# Designing a minibinder against a bacterial HEPN domain-containing protein

Target sequence: MTEEVAALVKYRLQAAQDSLEEAELLLKEEKYRGAMNRVYYSMFYATLALLATRQLSAAKHSGVMSLFHKEFVKAGVFPKEVAKFLTIAFDLRTKSDYKDVMAPAKERVEELLGDAKVFVAKSREVAEELLTMRNVDNSSSGLESTGLIRGFTL

Starting binder: MEDLSDIDLEELIEILKEAAEEPENEERAKKVSELVEIAIERLKEKDIDEEKEDRLFSLALRIIYAWDDKNYEEASEIVDEFIDILQ

This is the structural model for those sequences.
Amino acid sequence: MTEEVAALVKYRLQAAQDSLEEAELLLKEEKYRGAMNRVYYSMFYATLALLATRQLSAAKHSGVMSLFHKEFVKAGVFPKEVAKFLTIAFDLRTKSDYKDVMAPAKERVEELLGDAKVFVAKSREVAEELLTMRNVDNSSSGLESTGLIRGFTL
Amino acid sequence: MEDLSDIDLEELIEILKEAAEEPENEERAKKVSELVEIAIERLKEKDIDEEKEDRLFSLALRIIYAWDDKNYEEASEIVDEFIDILQ
Repeated sequence: MTEEVAALVKYRLQAAQDSLEEAELLLKEEKYRGAMNRVYYSMFYATLALLATRQLSAAKHSGVMSLFHKEFVKAGVFPKEVAKFLTIAFDLRTKSDYKDVMAPAKERVEELLGDAKVFVAKSREVAEELLTMRNVDNSSSGLESTGLIRGFTL
Repeated sequence: MEDLSDIDLEELIEILKEAAEEPENEERAKKVSELVEIAIERLKEKDIDEEKEDRLFSLALRIIYAWDDKNYEEASEIVDEFIDILQ
């Protein structure tokens, strides 16, 4: 794993956290459409951080969702029940972009913001775990010969 | 599994309609997620706008998750919307 990958993961997780904080501020100001936008992007940036751990990227939102589903959710690396929070937010975003829809209710924004916090927290956990595994796998140190990953030898 | 990459869009629509009408047909249910993914790939080959592509993909994910959880009534309703946009 390169320093560039770790830096990119850290940057994207920070963007996810910043988006959660922006959503809270917008919610307090009763700017529900804006808050919902930040809820979506909090999970989107967290997803981009996950993809970066595998050096995956896509130019379109649908491509990001496809890679996340295939490489993390279907693969069992990321829990499906938490992944559904992103799916819901994506659906709402695409519905708004594709069709003219009403602004979301406060209670809906509160629910999805809570969901997004869970999604971002789980994404950070999984991304950090994957970065740790890559560091150990790429290390030329004695840790491998002393067996932390491959077992302990005396 | 059959190679569904050669199936055309109209045939995909008919298979999806049939799956939505008979959700207890497990053989068809197993193919729904694969068929939905193939439909998206075919649409990427056509020059459709990004908002329509994003909408179709969001519905595809919802179909996959609902079907996987055996929420067939919900999945069938989403399939109907997916088909409406495809047409």

Every structure and every verdict on binding here was computed, not measured.

## Helix 3 and its neighbors

Round 1 combined K44Q, S58A and R62K. The binder's Lys44, in helix 2, had no lasting contact. In helix 3, Ser58 lay against the target's Phe90 and Asp91 and hydrogen-bonded to Thr94, while Arg62 formed a salt bridge with Asp91. The variant was predicted to bind more favorably and became the parent. Gln44 grazed the target around Ser62 and Ser66, Ala58 kept the packing without the hydrogen bond, and Lys62 kept the bridge. The binder's Asp54 also gained a hydrogen bond to the target's Ser62 backbone. No single swap could be credited.

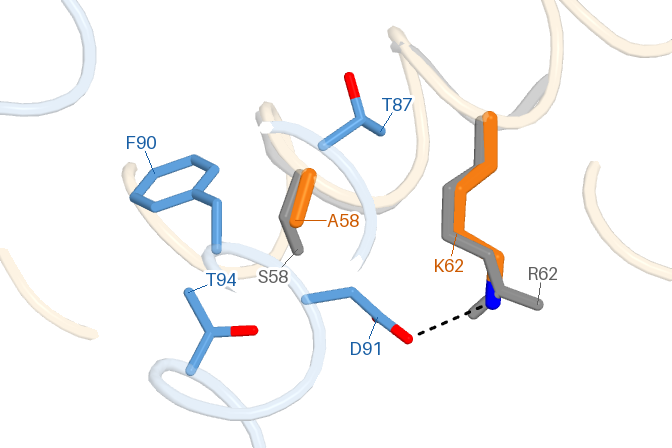
S58A and R62K near the target's Thr87, Phe90, Asp91 and Thr94, with old side chains gray, new ones orange and target residues blue. These views use one predicted model apiece and draw its polar contacts as dashes; a bond that most other predictions lack is treated as absent in the text.

Round 2 tried D54N, R55Y and D69A. The binder's Asp54 had touched the target's Ser62, Phe90 and Arg93, Arg55 had bridged to Asp91, and Asp69 to Lys80 and Lys84. Predicted binding was greatly diminished, and the parent stayed. No reliable bound structure emerged. Removing these charged partners together may have been the cause.

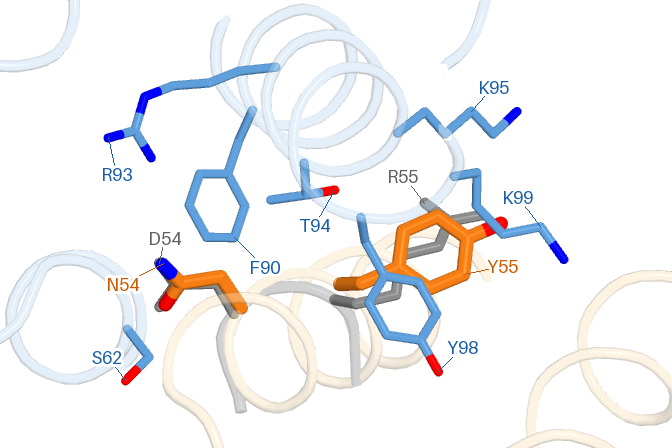
R55Y and D54N near the target's Ser62, Phe90, Arg93, Thr94 and Tyr98.

## Position 64 and the target's His69

Round 3 made I64F in helix 3, where isoleucine only brushed the target's His69. The prediction was a gain in affinity, and the swap was kept. Phe64 packed against the target's His69, Lys74 and Lys80. The broad ring probably covered surface that isoleucine could not reach, since lysine's long carbon chain offers nonpolar contact despite its charged tip.

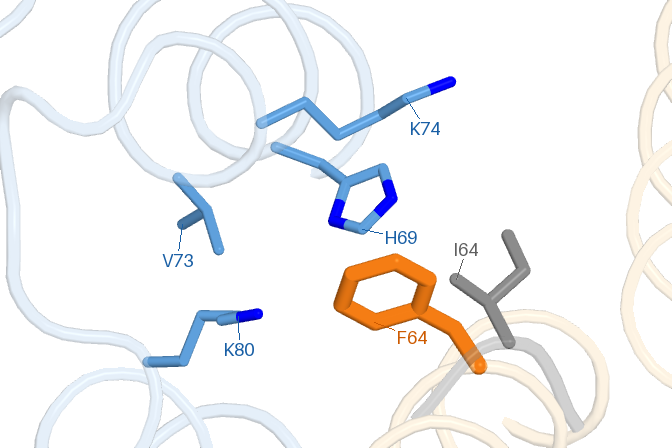
I64F beside the target's His69, Val73, Lys74 and Lys80.

Round 4 replaced that ring, which lay against the histidine and lysines, through F64V. Following this swap, the binder was predicted to bind more weakly, so Phe64 remained. Valine scarcely reached the target's His69 and was presumably too short, like isoleucine.

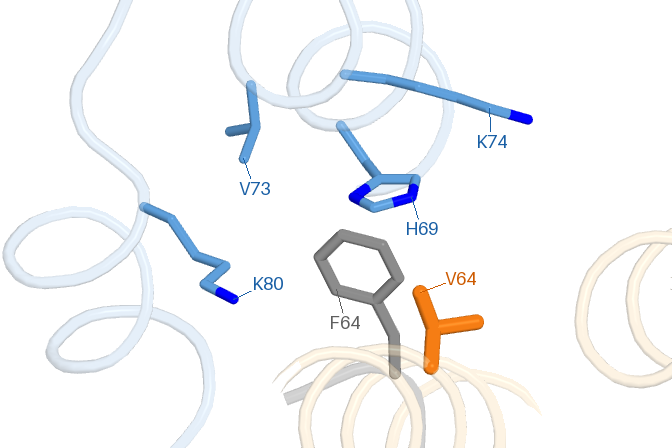
F64V beside the target's His69, Val73, Lys74 and Lys80.

## The first turns of helix 3

Round 5 tested D54Q. The binder's Asp54 had hydrogen-bonded to the target's Ser62 backbone and rested on Phe90. The swap sharply weakened the modelled interaction and was dropped. Gln54 still met Phe90 but lost the hydrogen bond, suggesting that the site needed aspartate's short reach, its charge, or both.

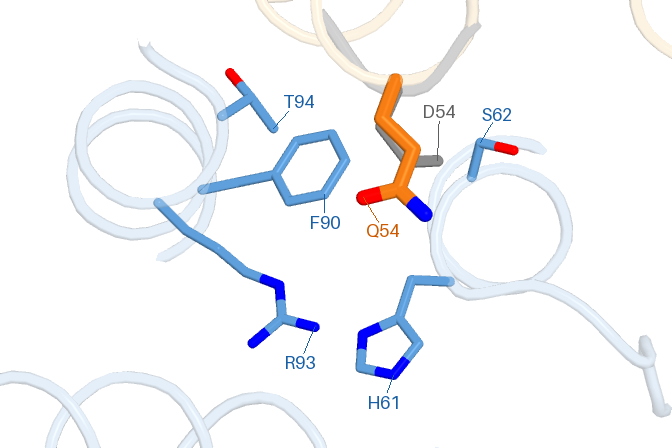
D54Q near the target's His61, Ser62, Phe90, Arg93 and Thr94.

Round 6 made F57V, removing a ring that lay across the target's Ser62, Met65, Ser66 and Phe90. The variant came out ahead in the prediction and became the parent. Val57 retained only Ser62 and Phe90, but elsewhere the binder's Gln44 hydrogen-bonded to the target's Ser66, Glu37 reached Lys74, and Glu50 reached Lys60. The smaller side chain may have let the surrounding surfaces settle closer.

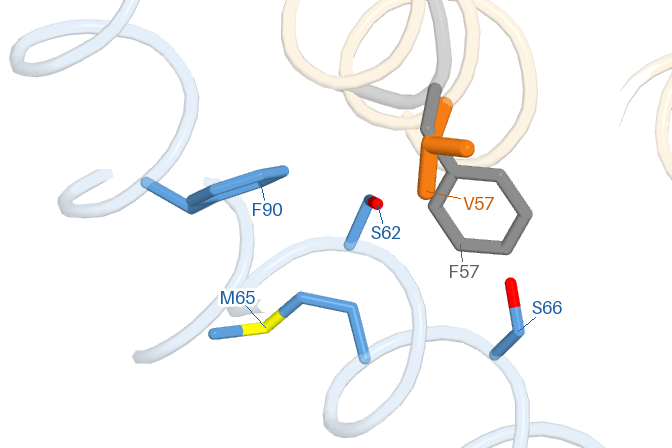
F57V against the target's Ser62, Met65, Ser66 and Phe90.

Round 7 tried E50L, where glutamate leaned on the target's Lys60. The variant was computed to bind about as favorably as the parent and was not adopted. Leucine made the same contact, which apparently did not depend on charge.

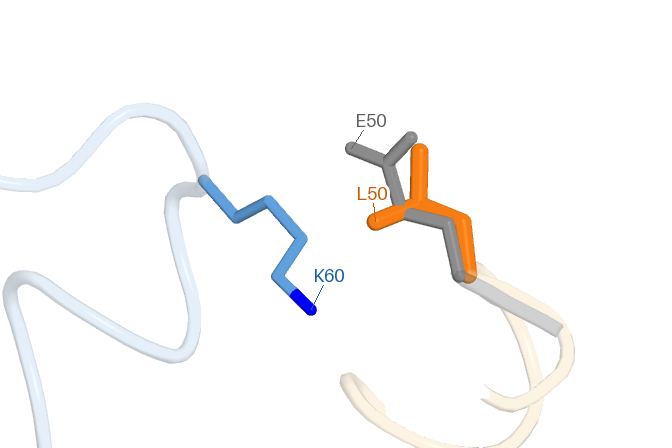
E50L beside the target's Lys60.

Round 8 combined E51W, E53H and R55K. The binder's Glu51 had no persistent partner. Glu53 had bridged to the target's Lys60 and hydrogen-bonded to Ser62, while Arg55 engaged Asp91, Thr94 and Lys95. Computed binding was greatly reduced, and the parent stood. Trp51 skimmed the target's Tyr98, His53 lost the Lys60 bridge, and Lys55 kept Asp91 but lost Thr94. The binder's Asp54 also lost its bond to the Ser62 backbone. These losses plausibly added up, though none was isolated.

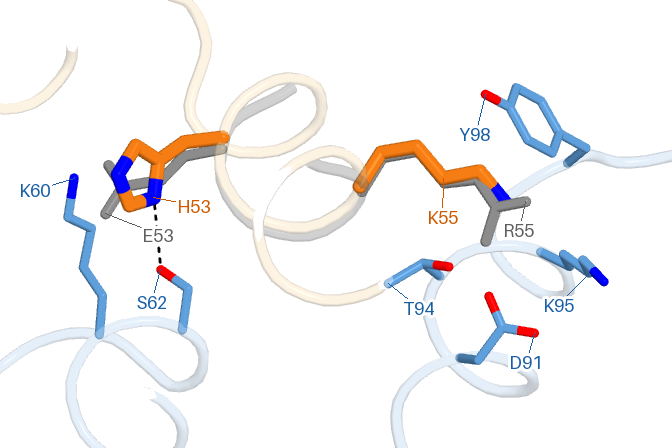
R55K and E53H near the target's Lys60, Ser62, Asp91, Thr94 and Lys95.

## The edge near the target's Thr94 and Tyr98

Round 9 changed the arginine alone with R55Q. It had formed a salt bridge with the target's Asp91 and a hydrogen bond with Thr94, while sitting near the positive Lys95. The prediction showed no real difference, and Arg55 stayed. Gln55 merely grazed Thr94. Relief from repulsion by Lys95 may have offset the lost bonds, so a well-connected residue was not necessarily an essential one.

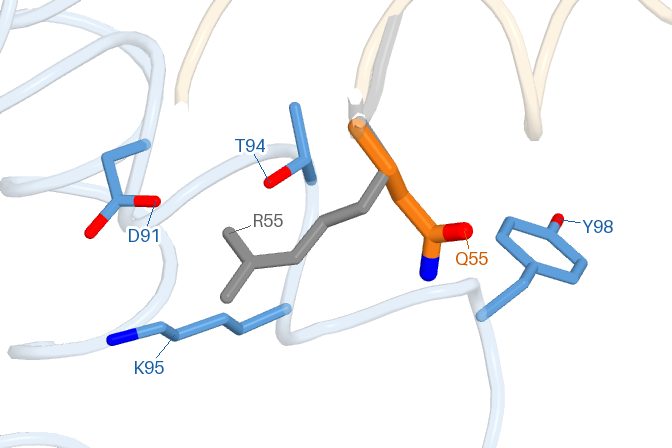
R55Q near the target's Asp91, Thr94, Lys95 and Tyr98.

Round 10 tested K52Q at a helix 3 position with no steady target contact. Following the swap, the binder was expected to bind about as strongly as before, and the parent was retained. Glutamine found no partner either.

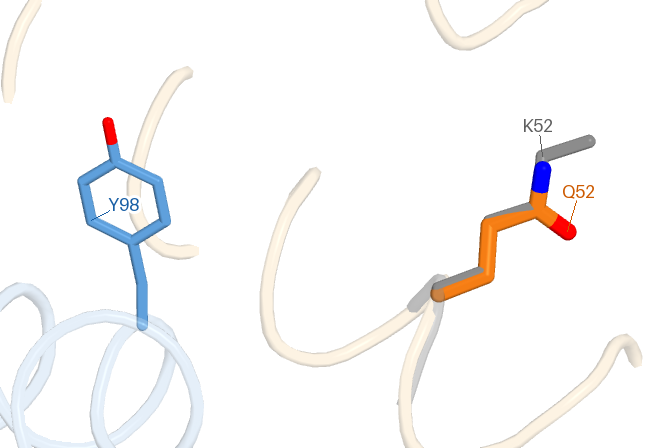
K52Q with the target's Tyr98.

Round 11 replaced the same unengaged lysine through K52Y. This left the modelled interaction essentially alone and was not kept. Even tyrosine made no lasting contact, so the position probably lay outside the working interface.

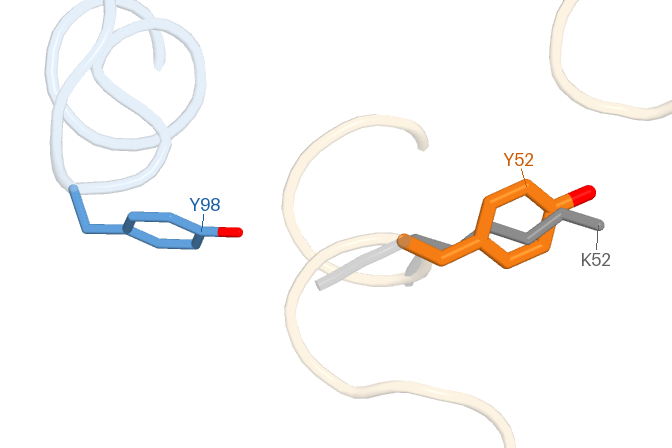
K52Y with the target's Tyr98.

Round 12 moved next door with E51H, where glutamate also lacked a stable partner. The variant came out roughly level in the prediction, and Glu51 remained. Histidine brushed the target's Thr94, presumably too lightly to matter.

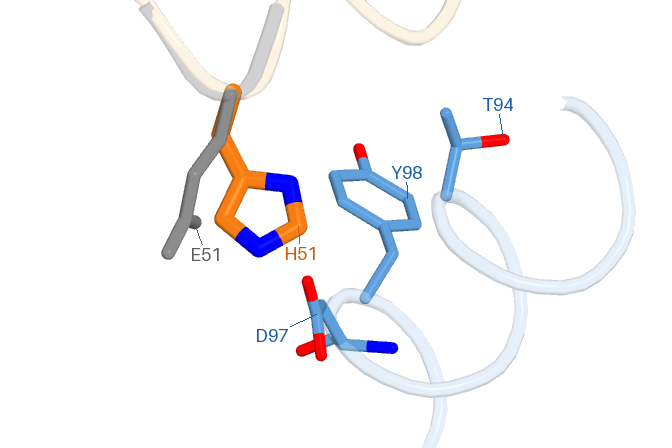
E51H near the target's Thr94, Asp97 and Tyr98.

## Facing the target's Ser66 and His69

Round 13 made Q44N in helix 2, where glutamine hydrogen-bonded to the target's Ser66. The variant was predicted to bind less favorably than the parent and was set aside. Asn44 held no steady contact, and the binder's Glu50 slipped off the target's Lys60. Asparagine carries the same amide on a chain one carbon shorter, so reach was the likely problem.

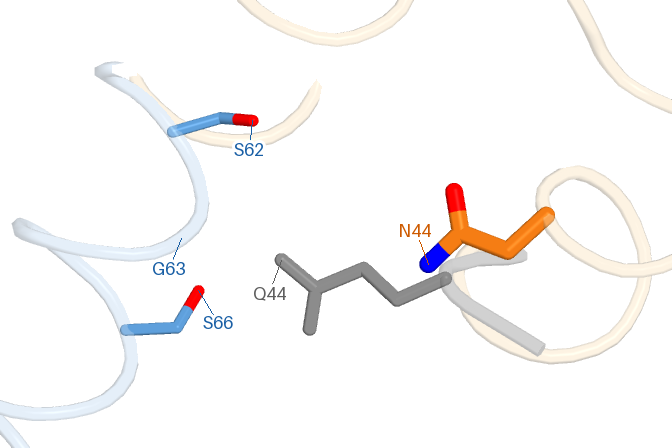
Q44N near the target's Ser62, Gly63 and Ser66.

Round 14 tried F64L. In this parent, the ring rested on the target's His69 and Lys80. Predicted binding was diminished, and phenylalanine stayed. Leucine kept His69 but missed Lys80, while the binder's Val57 and Leu61 lost their packing on the target's Phe90 and Thr87, respectively. With isoleucine and valine also trailing, the ring's size and flatness seemed to matter beyond hydrophobicity alone.

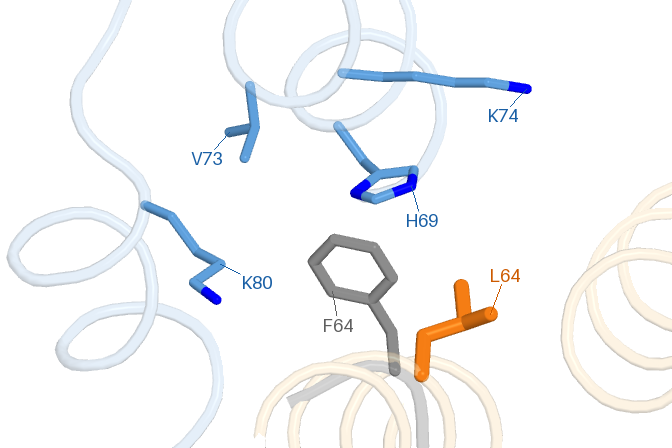
F64L beside the target's His69, Val73, Lys74 and Lys80.

## Across the target's Lys60, Ser62 and Asp91

Round 15 combined E50V, E53Q and R55D. The binder's Glu50 and Glu53 had both met the target's Lys60, Glu53 also bonded to Ser62, and Arg55 paired with Asp91. The prediction was a large loss in affinity, so the parent held. Val50 left Lys60, Gln53 traded its salt bridge for a hydrogen bond, and Asp55 paired with the target's Lys99 instead. The binder's Asp54 lost its bonds to Ser62, and Gln44 moved from Ser66 to Ser62. The binder appeared to have shifted, and its new contacts did not compensate.

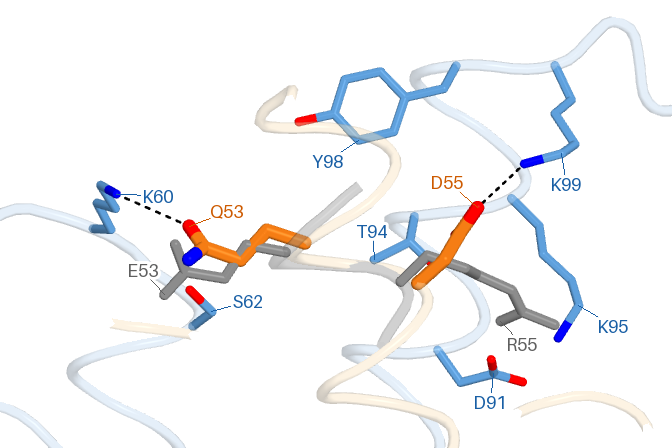
R55D and E53Q near the target's Lys60, Ser62, Asp91, Thr94 and Lys99.

Round 16 tried R55M, A58T and K62L. The binder's Arg55 and Lys62 had each bridged to the target's Asp91, with Ala58 lying against it and Phe90. Following these swaps, the binder was modelled to bind more weakly, and none was kept. Thr58 and Leu62 still packed there, but the bridges vanished, as did the bonds from the binder's Asp54 to the target's Ser62. Leaving Asp91 without a positive partner may have contributed.

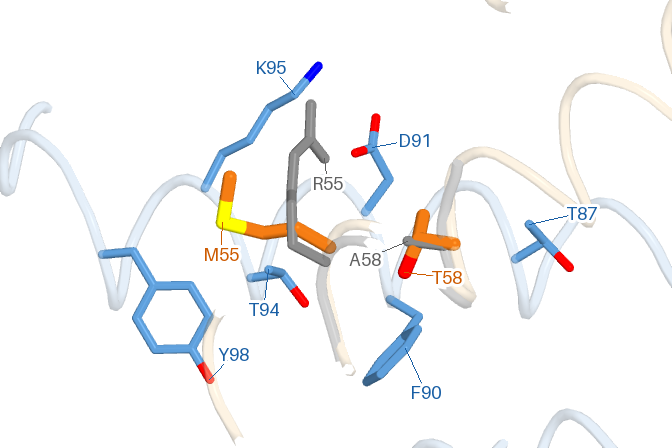
A58T and R55M near the target's Phe90, Asp91, Thr94 and Lys95.

Round 17 combined E53Y, D54L and F64I. The binder's two acids had hydrogen-bonded to the target's Ser62, Glu53 also bridging to Lys60, while Phe64 covered His69 and Lys80. The swaps greatly weakened the predicted interaction and were discarded. The complex could not be modelled with confidence. Replacing either Asp54 or Phe64 alone had already been costly, which made the combined result plausible.

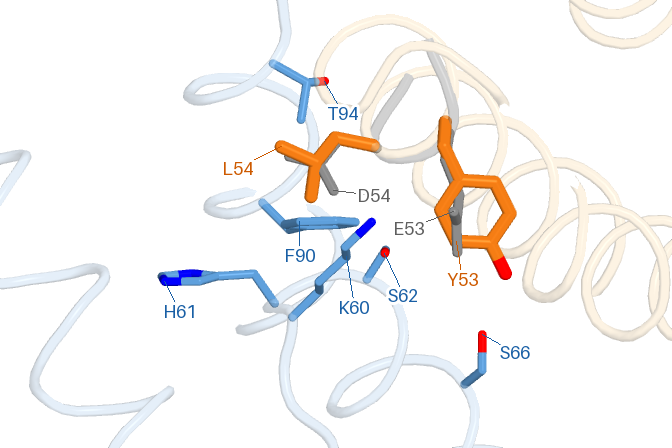
D54L and E53Y near the target's Lys60, His61, Ser62 and Phe90.

Round 18 tested E53D, shortening the glutamate that touched both Lys60 and Ser62 on the target. The variant came out behind in the prediction, and Glu53 stayed. Asp53 kept a hydrogen bond to Ser62 but lost the salt bridge, and neighboring contacts from the binder's Glu50 and Asp54 also thinned. The charge was unchanged, so length was probably decisive.

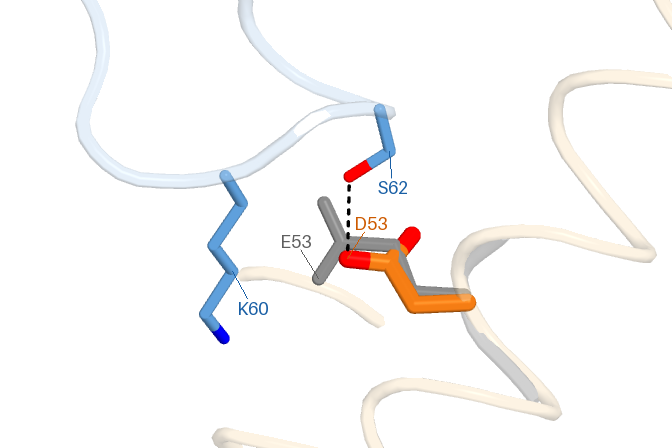
E53D beside the target's Lys60 and Ser62.

## The whole interface

The best design was the parent from round 6, carrying K44Q, F57V, S58A, R62K and I64F. It was predicted to bind far better than the start, with a confidently modelled interface.

Final binder: MEDLSDIDLEELIEILKEAAEEPENEERAKKVSELVEIAIERLQEKDIDEEKEDRLVALALKIFYAWDDKNYEEASEIVDEFIDILQ

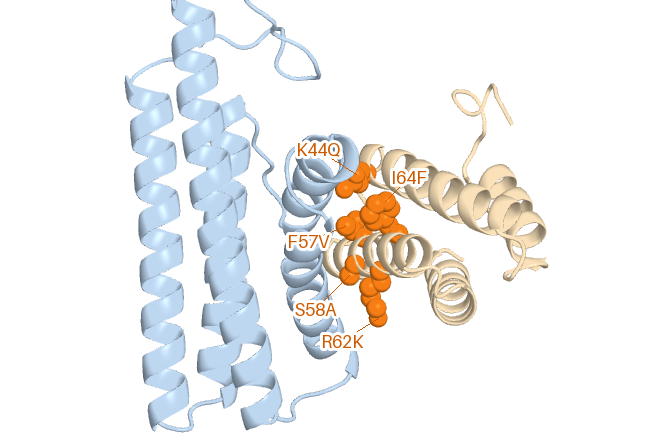
The final complex, with the target pale blue, the binder pale orange and side chains that differ from the start as orange spheres.

Against this target, the predictions favored a helix with precisely sized polar residues at one end and an aromatic ring toward the other. The binder's position 54 favored aspartate, bonded to the target's Ser62. Position 53 favored glutamate, long enough to reach Lys60, and position 44 favored glutamine, long enough to reach Ser66. Position 57 did better with compact valine than with phenylalanine, whereas position 64 did best with phenylalanine against His69 and Lys80.

The best design also placed Ala58 and Lys62 at the target's Asp91, Leu61 and Tyr65 against Thr87, and Asp68 opposite Lys80, though none was tested alone. The binder's positions 50, 51, 52 and 55 tolerated the single swaps tried. The predictions argued against shortening 44 or 53, replacing Asp54, putting a bulky ring at 57 or a smaller aliphatic residue at 64, and removing several charged contacts at once.